# Design review: a minibinder against bS18-alanine N-acetyltransferase

Target, [ribosomal protein bS18]-alanine N-acetyltransferase: MRWWDIEQVAALEILLFPTDSPWTPAMFWSELAAGHHYVVVRGENGLVEGYAGLARAATEAEVQTIGVRPGSQGAGLGRTLFTDLLAAAGDRRILLDVRTDNIAAIGLYESSGFTRIGLRRRYYQPSGADAYTMEKRA

Starting minibinder, 64 residues: SPPFFDEGGKDPNGETKEETLRRIAAIIARDFKWFRENSPASDEEEYRELQRQGARWLEIMAAQ

The site lay near the target's N-terminus, where R2, W3 and W4 adjoined a helix bearing P25, A26, W29, S30, L32 and A33. The starting binder covered this largely nonpolar surface with two helices and with F4 from its long N-terminal loop. All structures and binding effects described here were computed rather than measured, and may be mistaken.

Every change was made in the binder. Each variant was built on, and compared with, the working design, meaning the best one up to that point.

## 1. I28F

With I28F, binding was expected to fall far below that of the starting design, and the change was dropped. In binder helix 1, I28 had rested against target W3 and W29. With phenylalanine there, the binder could not be placed reliably, so no new contacts could be read. The rigid ring was probably too large for the space beside the tryptophans.

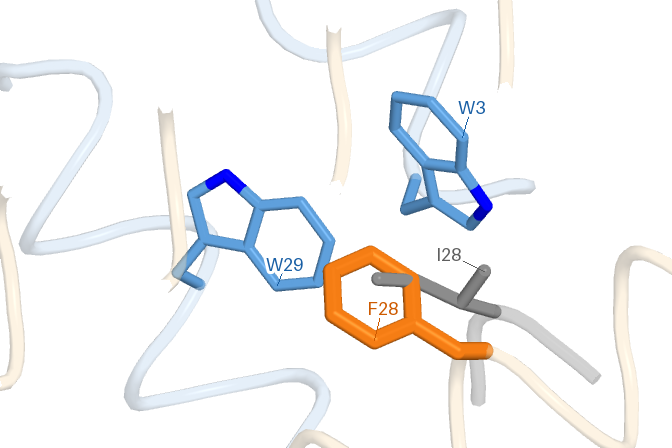
I28F is shown with target W3 and W29, the old side chain in gray, the new one in orange and target residues in blue. Throughout, dashed lines are the polar contacts of just the one model drawn; the discussion ignores those that don't recur across predictions.

## 2. E15F

Applied to the starting design, E15F was predicted to favor binding strongly, and this variant became the working design. Binder loop residue E15 had made no lasting contact, whereas F15 lay against target A34. Nearby, binder N13 also reached A34 and gained a hydrogen bond to the backbone of target S30, while binder I28 lost contact with target W3. An aromatic ring can cover an alanine's methyl group without burying a charge, which may have anchored the loop.

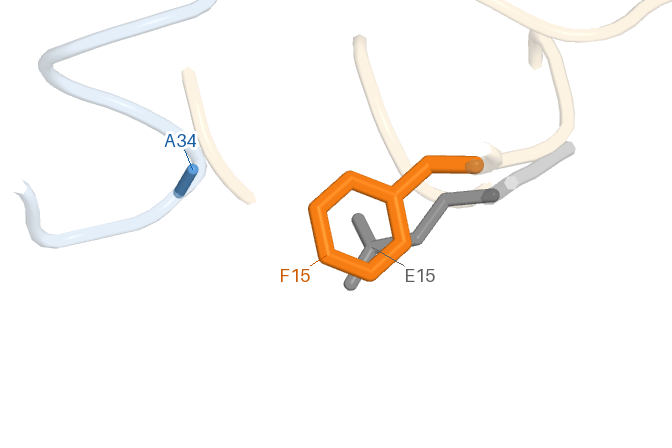
E15F is shown with target A34.

## 3. F4R+Q53E

When introduced together, F4R+Q53E had little effect on modelled binding, and neither was kept. Binder F4 had covered target A26 and S30; R4 instead formed a salt bridge with target E13 and met target W23. In helix 2, binder E53 retained the contact with target W3 but brought a negative charge near target E7. The pose shifted, taking binder P3 to target Y123 and Y124, while binder N13 lost a hydrogen bond to target S30. Gains and losses may have cancelled.

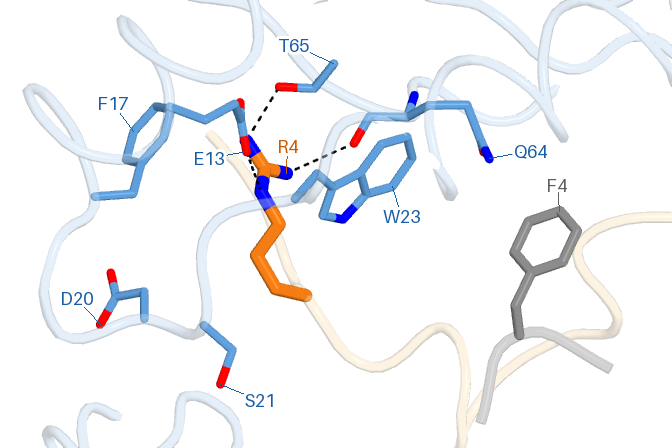
F4R is shown with target residues including E13 and W23, the old binder overlaid on the new pose.

## 4. E46K+Q53L

Where E46K+Q53L was made, predicted affinity was preserved, and the working design stood. Both positions lay in binder helix 2, where residue 46 made no persistent target contact with either charge. Binder Q53 had met target W3, and the nonpolar L53 reached target W4 as well. Other contacts were traded: binder W57 gained target I6, for example, while binder D31 lost its hydrogen bond to the target W3 backbone.

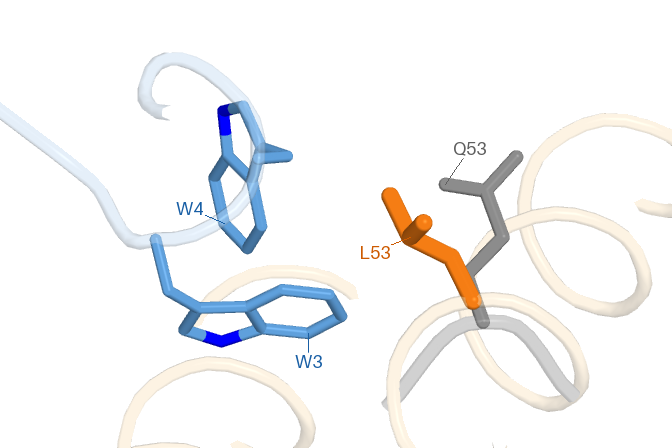
Q53L is shown with target W3 and W4.

## 5. I28V

The I28V variant was computed to bind about as tightly as the working design and was not adopted. Valine kept the isoleucine's contact with target W29, although neighboring binder I27 lost target A33. Set beside I28F, this suggested that the position could spare a carbon much more easily than it could accommodate a ring.

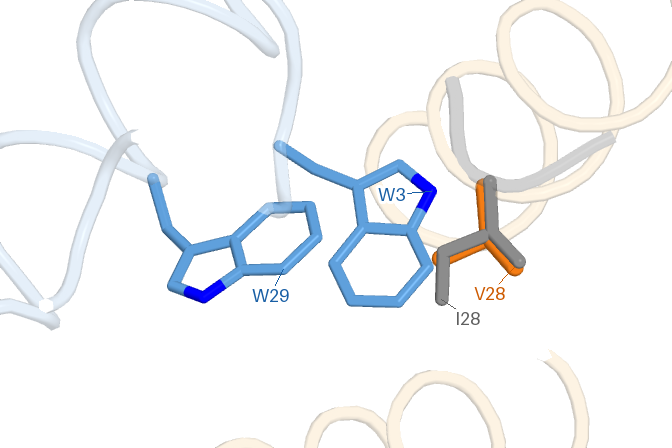
I28V is shown with target W3 and W29.

## 6. I24Q

With I24Q, binding was expected to decrease sharply, so isoleucine stayed. Binder I24, in helix 1, had pressed against target W29, and the glutamine variant gave no dependable model of the complex. A polar amide was probably a poor replacement for a branched hydrocarbon against the indole ring, since burying an amide is costly without hydrogen-bond partners.

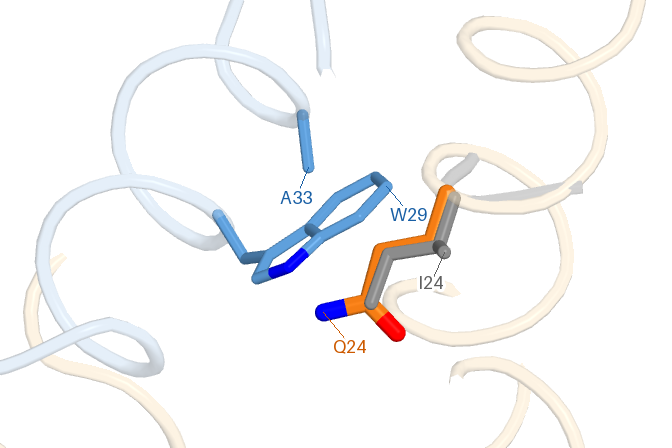
I24Q is shown with target W29 and A33.

## 7. D11E

Applied to the working design, D11E was neutral for predicted binding and was set aside. Binder loop residue D11 had only grazed target S30, and the longer E11 found no regular partner. The binder moved, its F4 leaving target A26 and S30 and its N13 losing a hydrogen bond to S30. The contacts did not explain why these losses cost so little.

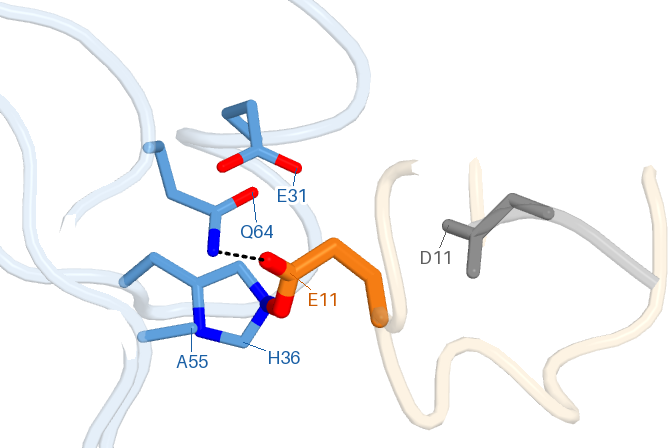
D11E is shown with target E31, H36, A55 and Q64, the old binder overlaid on the new pose.

## 8. I27V

When introduced into helix 1, I27V improved modelled binding and was carried forward. Binder I27 had contacted target W3, W29, L32 and A33, and V27 kept all but A33. No new contact accounted for the gain. The smaller side chain, still branched and nonpolar, may have fitted this closely surrounded position with less strain.

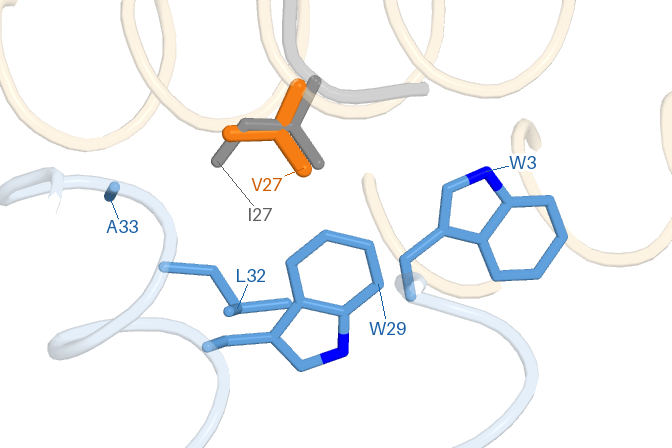
I27V is shown with target W3, W29, L32 and A33.

## 9. I24L

Where I24L was made, predicted affinity fell steeply, and the change was rejected. Leucine kept the contact with target W29 and added target A33, but binder V27 and M61 both lost W29, and binder W57 lost target E7. Leucine matches isoleucine in size but branches farther from the backbone, so its shape may have disturbed the surrounding fit. Being nonpolar was apparently not enough here.

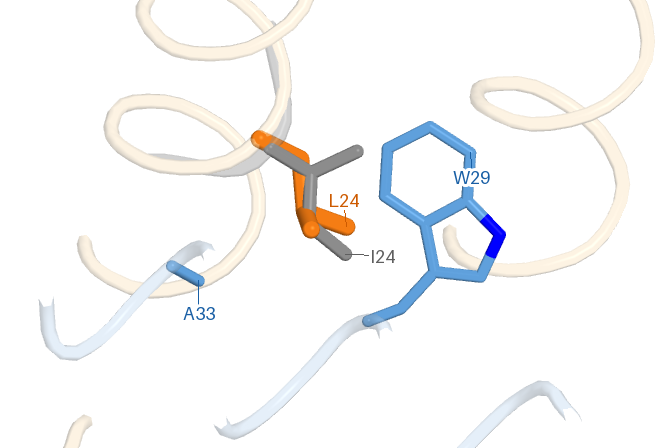
I24L is shown with target W29 and A33.

## 10. G8N

The G8N variant was predicted to bind about as well as the working design, which stayed unchanged. Neither glycine nor asparagine at this binder loop position engaged the target consistently. The loop appeared to tolerate a small polar side chain without drawing any benefit from it.

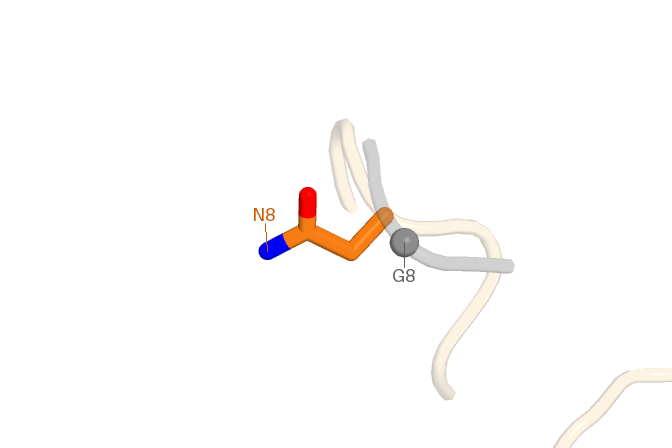
G8N is shown with no target residue near enough to be drawn.

## 11. N13T

With N13T, binding was expected to decrease, and asparagine was retained. From the binder loop, N13 had hydrogen-bonded to target S30, including its backbone, and to target E31, while resting on target A34. T13 merely brushed A34, the pose shifted, and binder F4 lost target A26 and S30. Threonine's hydroxyl probably lacked the reach and geometry of the amide, which donates and accepts hydrogen bonds through separate atoms.

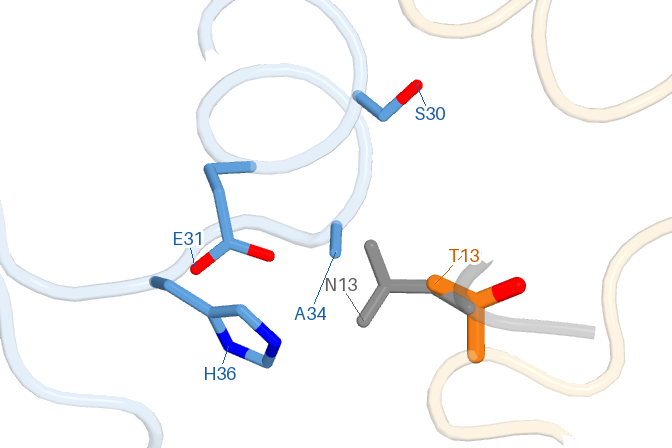
N13T is shown with target S30, E31, A34 and H36.

## 12. Q64G

Applied to the binder's last residue, Q64G was computed to disfavor binding and was not kept. Binder Q64 had made only glancing contact with target A26, and glycine made none that lasted. So small a loss hardly explained the result. Glycine's flexibility may have loosened the nearby end of helix 2.

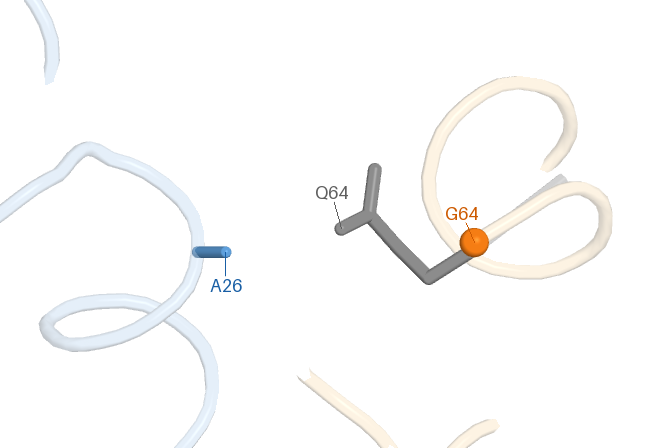
Q64G is shown with target A26.

## 13. G8D+T20L

When introduced together, G8D+T20L improved predicted binding, and both entered the working design. Binder position 8 still had no stable target contact. In helix 1, binder T20 had skimmed target A33, and L20 lightly touched target S30 too. Elsewhere, binder F4 traded target S30 for M27, binder D11 gained a hydrogen bond to S30, and binder F15 reached A33, while binder W57 lost target E7. The pair may have settled the loop against the target helix, but neither change was tested alone, so neither could take the credit.

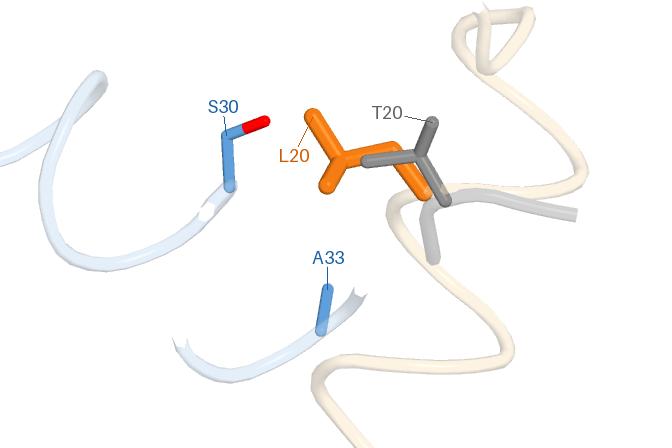
T20L is shown with target S30 and A33.

## 14. I24L+Q53M

Where I24L+Q53M was made, modelled affinity dropped far below that of the working design, and both changes were discarded. Binder L24 still met target W29, and binder M53 still met target W3. The binder's N-terminus gained contacts with target E13 and W23, but binder F4 lost target A26, binder V27 lost target W3, and binder N13 lost its hydrogen bond to the target S30 backbone. The earlier result for I24L alone made leucine the likelier cause, although Q53M was not isolated.

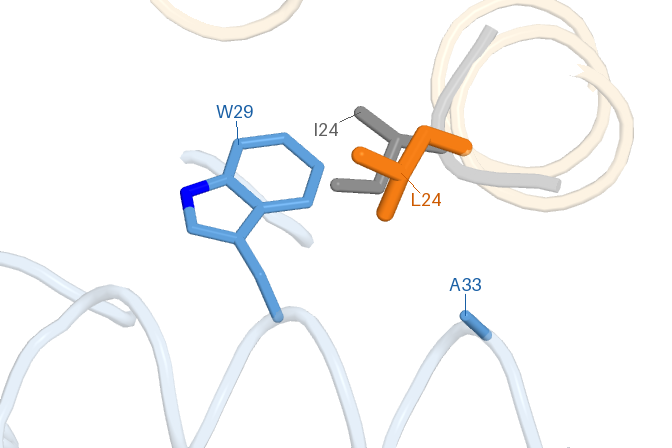
I24L is shown with target W29 and A33.

## 15. Q64I

The Q64I variant was expected to bind about as tightly as the working design and was not taken forward. Like glutamine, isoleucine at the binder's C-terminus only brushed target A26, while binder L20 settled more firmly on target S30. Together with Q64G, this suggested that having a side chain here mattered more than its polarity.

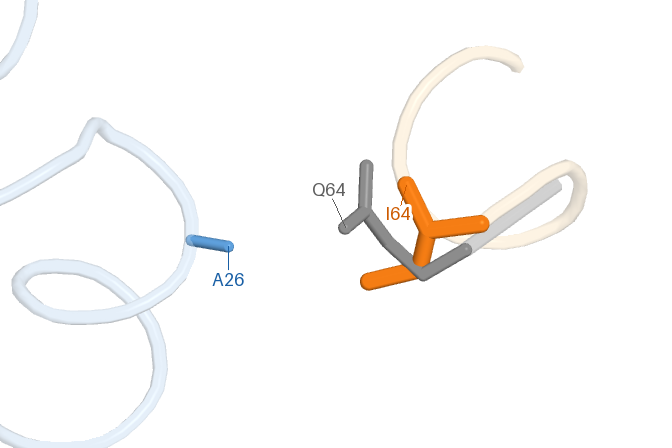
Q64I is shown with target A26.

## 16. F32Y

With F32Y, binding was predicted to stay level, and phenylalanine remained. In binder helix 1, F32 had leaned on target W3, whereas Y32 made only marginal contact with it. Tyrosine keeps the aromatic ring and adds a hydroxyl, and the level result suggested that close contact at this position was not essential.

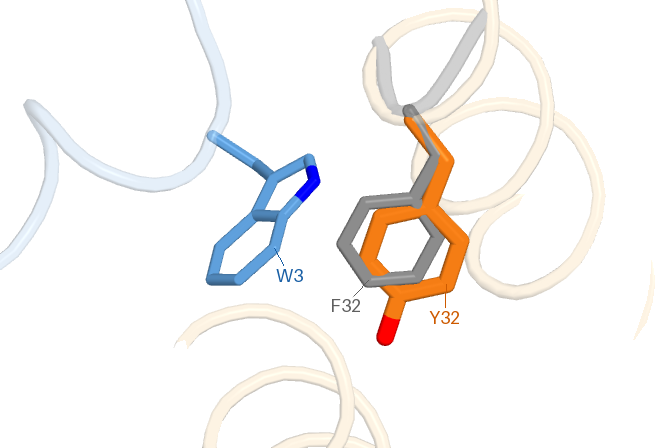
F32Y is shown with target W3.

## 17. D31W

Applied to the working design, D31W disfavored computed binding and was rejected. Binder D31, in helix 1, had fitted against target R2, W3 and W4, forming a salt bridge with R2 and a hydrogen bond to the W3 backbone. Tryptophan kept only the W4 contact. Binder W34 also lost target R2, and binder V27 lost target L32. Some contacts were gained elsewhere, and binder R30 no longer sat near the like charge of R2, but this apparently did not repay the loss of aspartate's polar interactions.

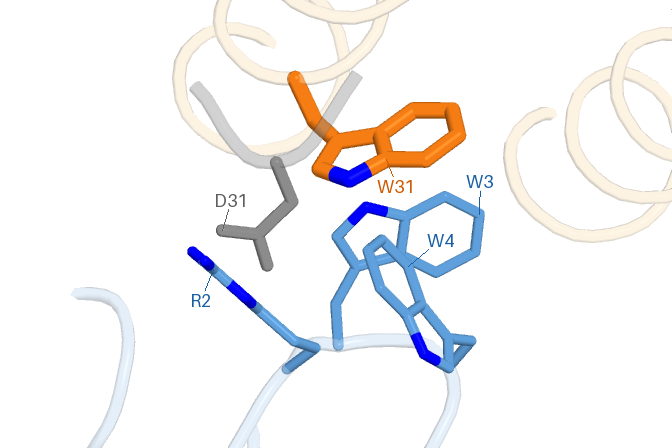
D31W is shown with target R2, W3 and W4.

## 18. F4L

When introduced into the binder loop, F4L had no appreciable effect on predicted binding and was not adopted. Leucine covered target A26 and M27 just as phenylalanine had. This patch seemed to accept an aliphatic side chain as readily as an aromatic one.

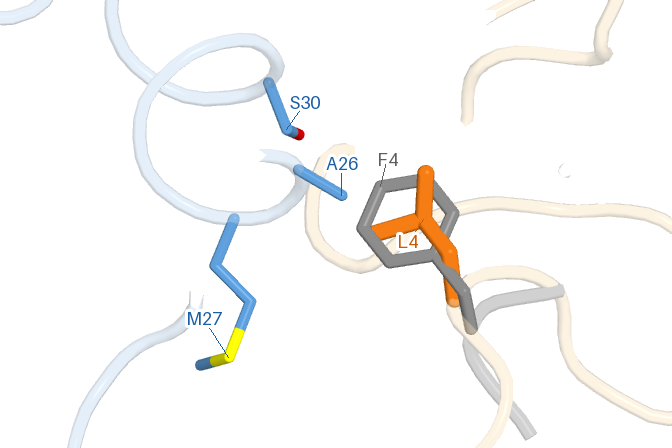
F4L is shown with target A26, M27 and S30.

## 19. L50I

Where L50I was made, modelled affinity held steady, and leucine was kept. Either residue at this position in binder helix 2 lay against target W3 and W4. Unlike binder position 24, this one appeared indifferent to where the side chain branched.

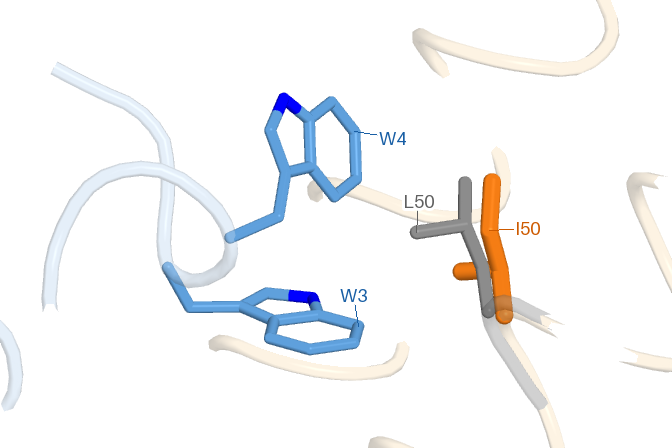
L50I is shown with target W3 and W4.

## The final design

The best design carried G8D+E15F+T20L+I27V and was predicted to bind far better than the start, with a confidently modelled interface.

Final sequence: SPPFFDEDGKDPNGFTKEELLRRIAAVIARDFKWFRENSPASDEEEYRELQRQGARWLEIMAAQ

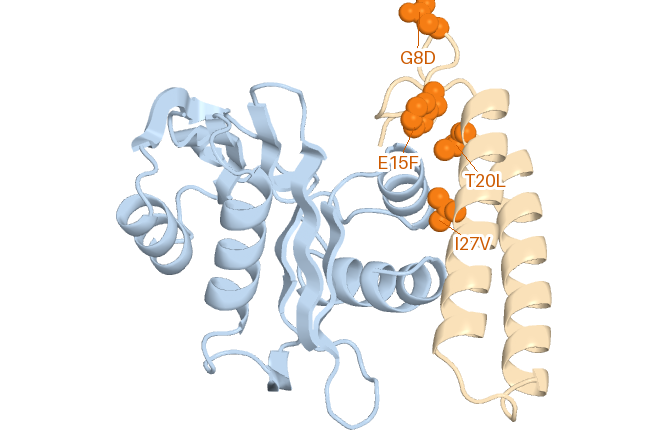
The whole final complex is shown with the target in pale blue, the binder in pale orange and the side chains that differ from the start as orange spheres.

## What this target wants from a binder

The predictions favored a closely fitted nonpolar face over target W3, W4 and W29, supplied by binder I24, V27, I28, F32, W34 and F35 in helix 1 and L50, W57 and M61 in helix 2. Near target W29, they favored compact side chains branched at the beta carbon: isoleucine at binder position 24, valine over isoleucine at 27, and either at 28.

Around that face, they favored aspartate at binder position 31, paired with target R2 and the W3 backbone, and asparagine at 13, hydrogen-bonded in the final model to target S30, E31 and H36. Phenylalanine at binder position 15, over target A33 and A34, gave the largest predicted gain, and binder D8 and L20 helped as a pair.

Binder positions 4, 11, 32, 46, 50 and 53 each accepted a substitution with little predicted effect, some only tested in pairs. The choices to avoid, according to the predictions, were glutamine or leucine at 24 and phenylalanine at 28, followed by threonine at 13, tryptophan at 31 and glycine at 64.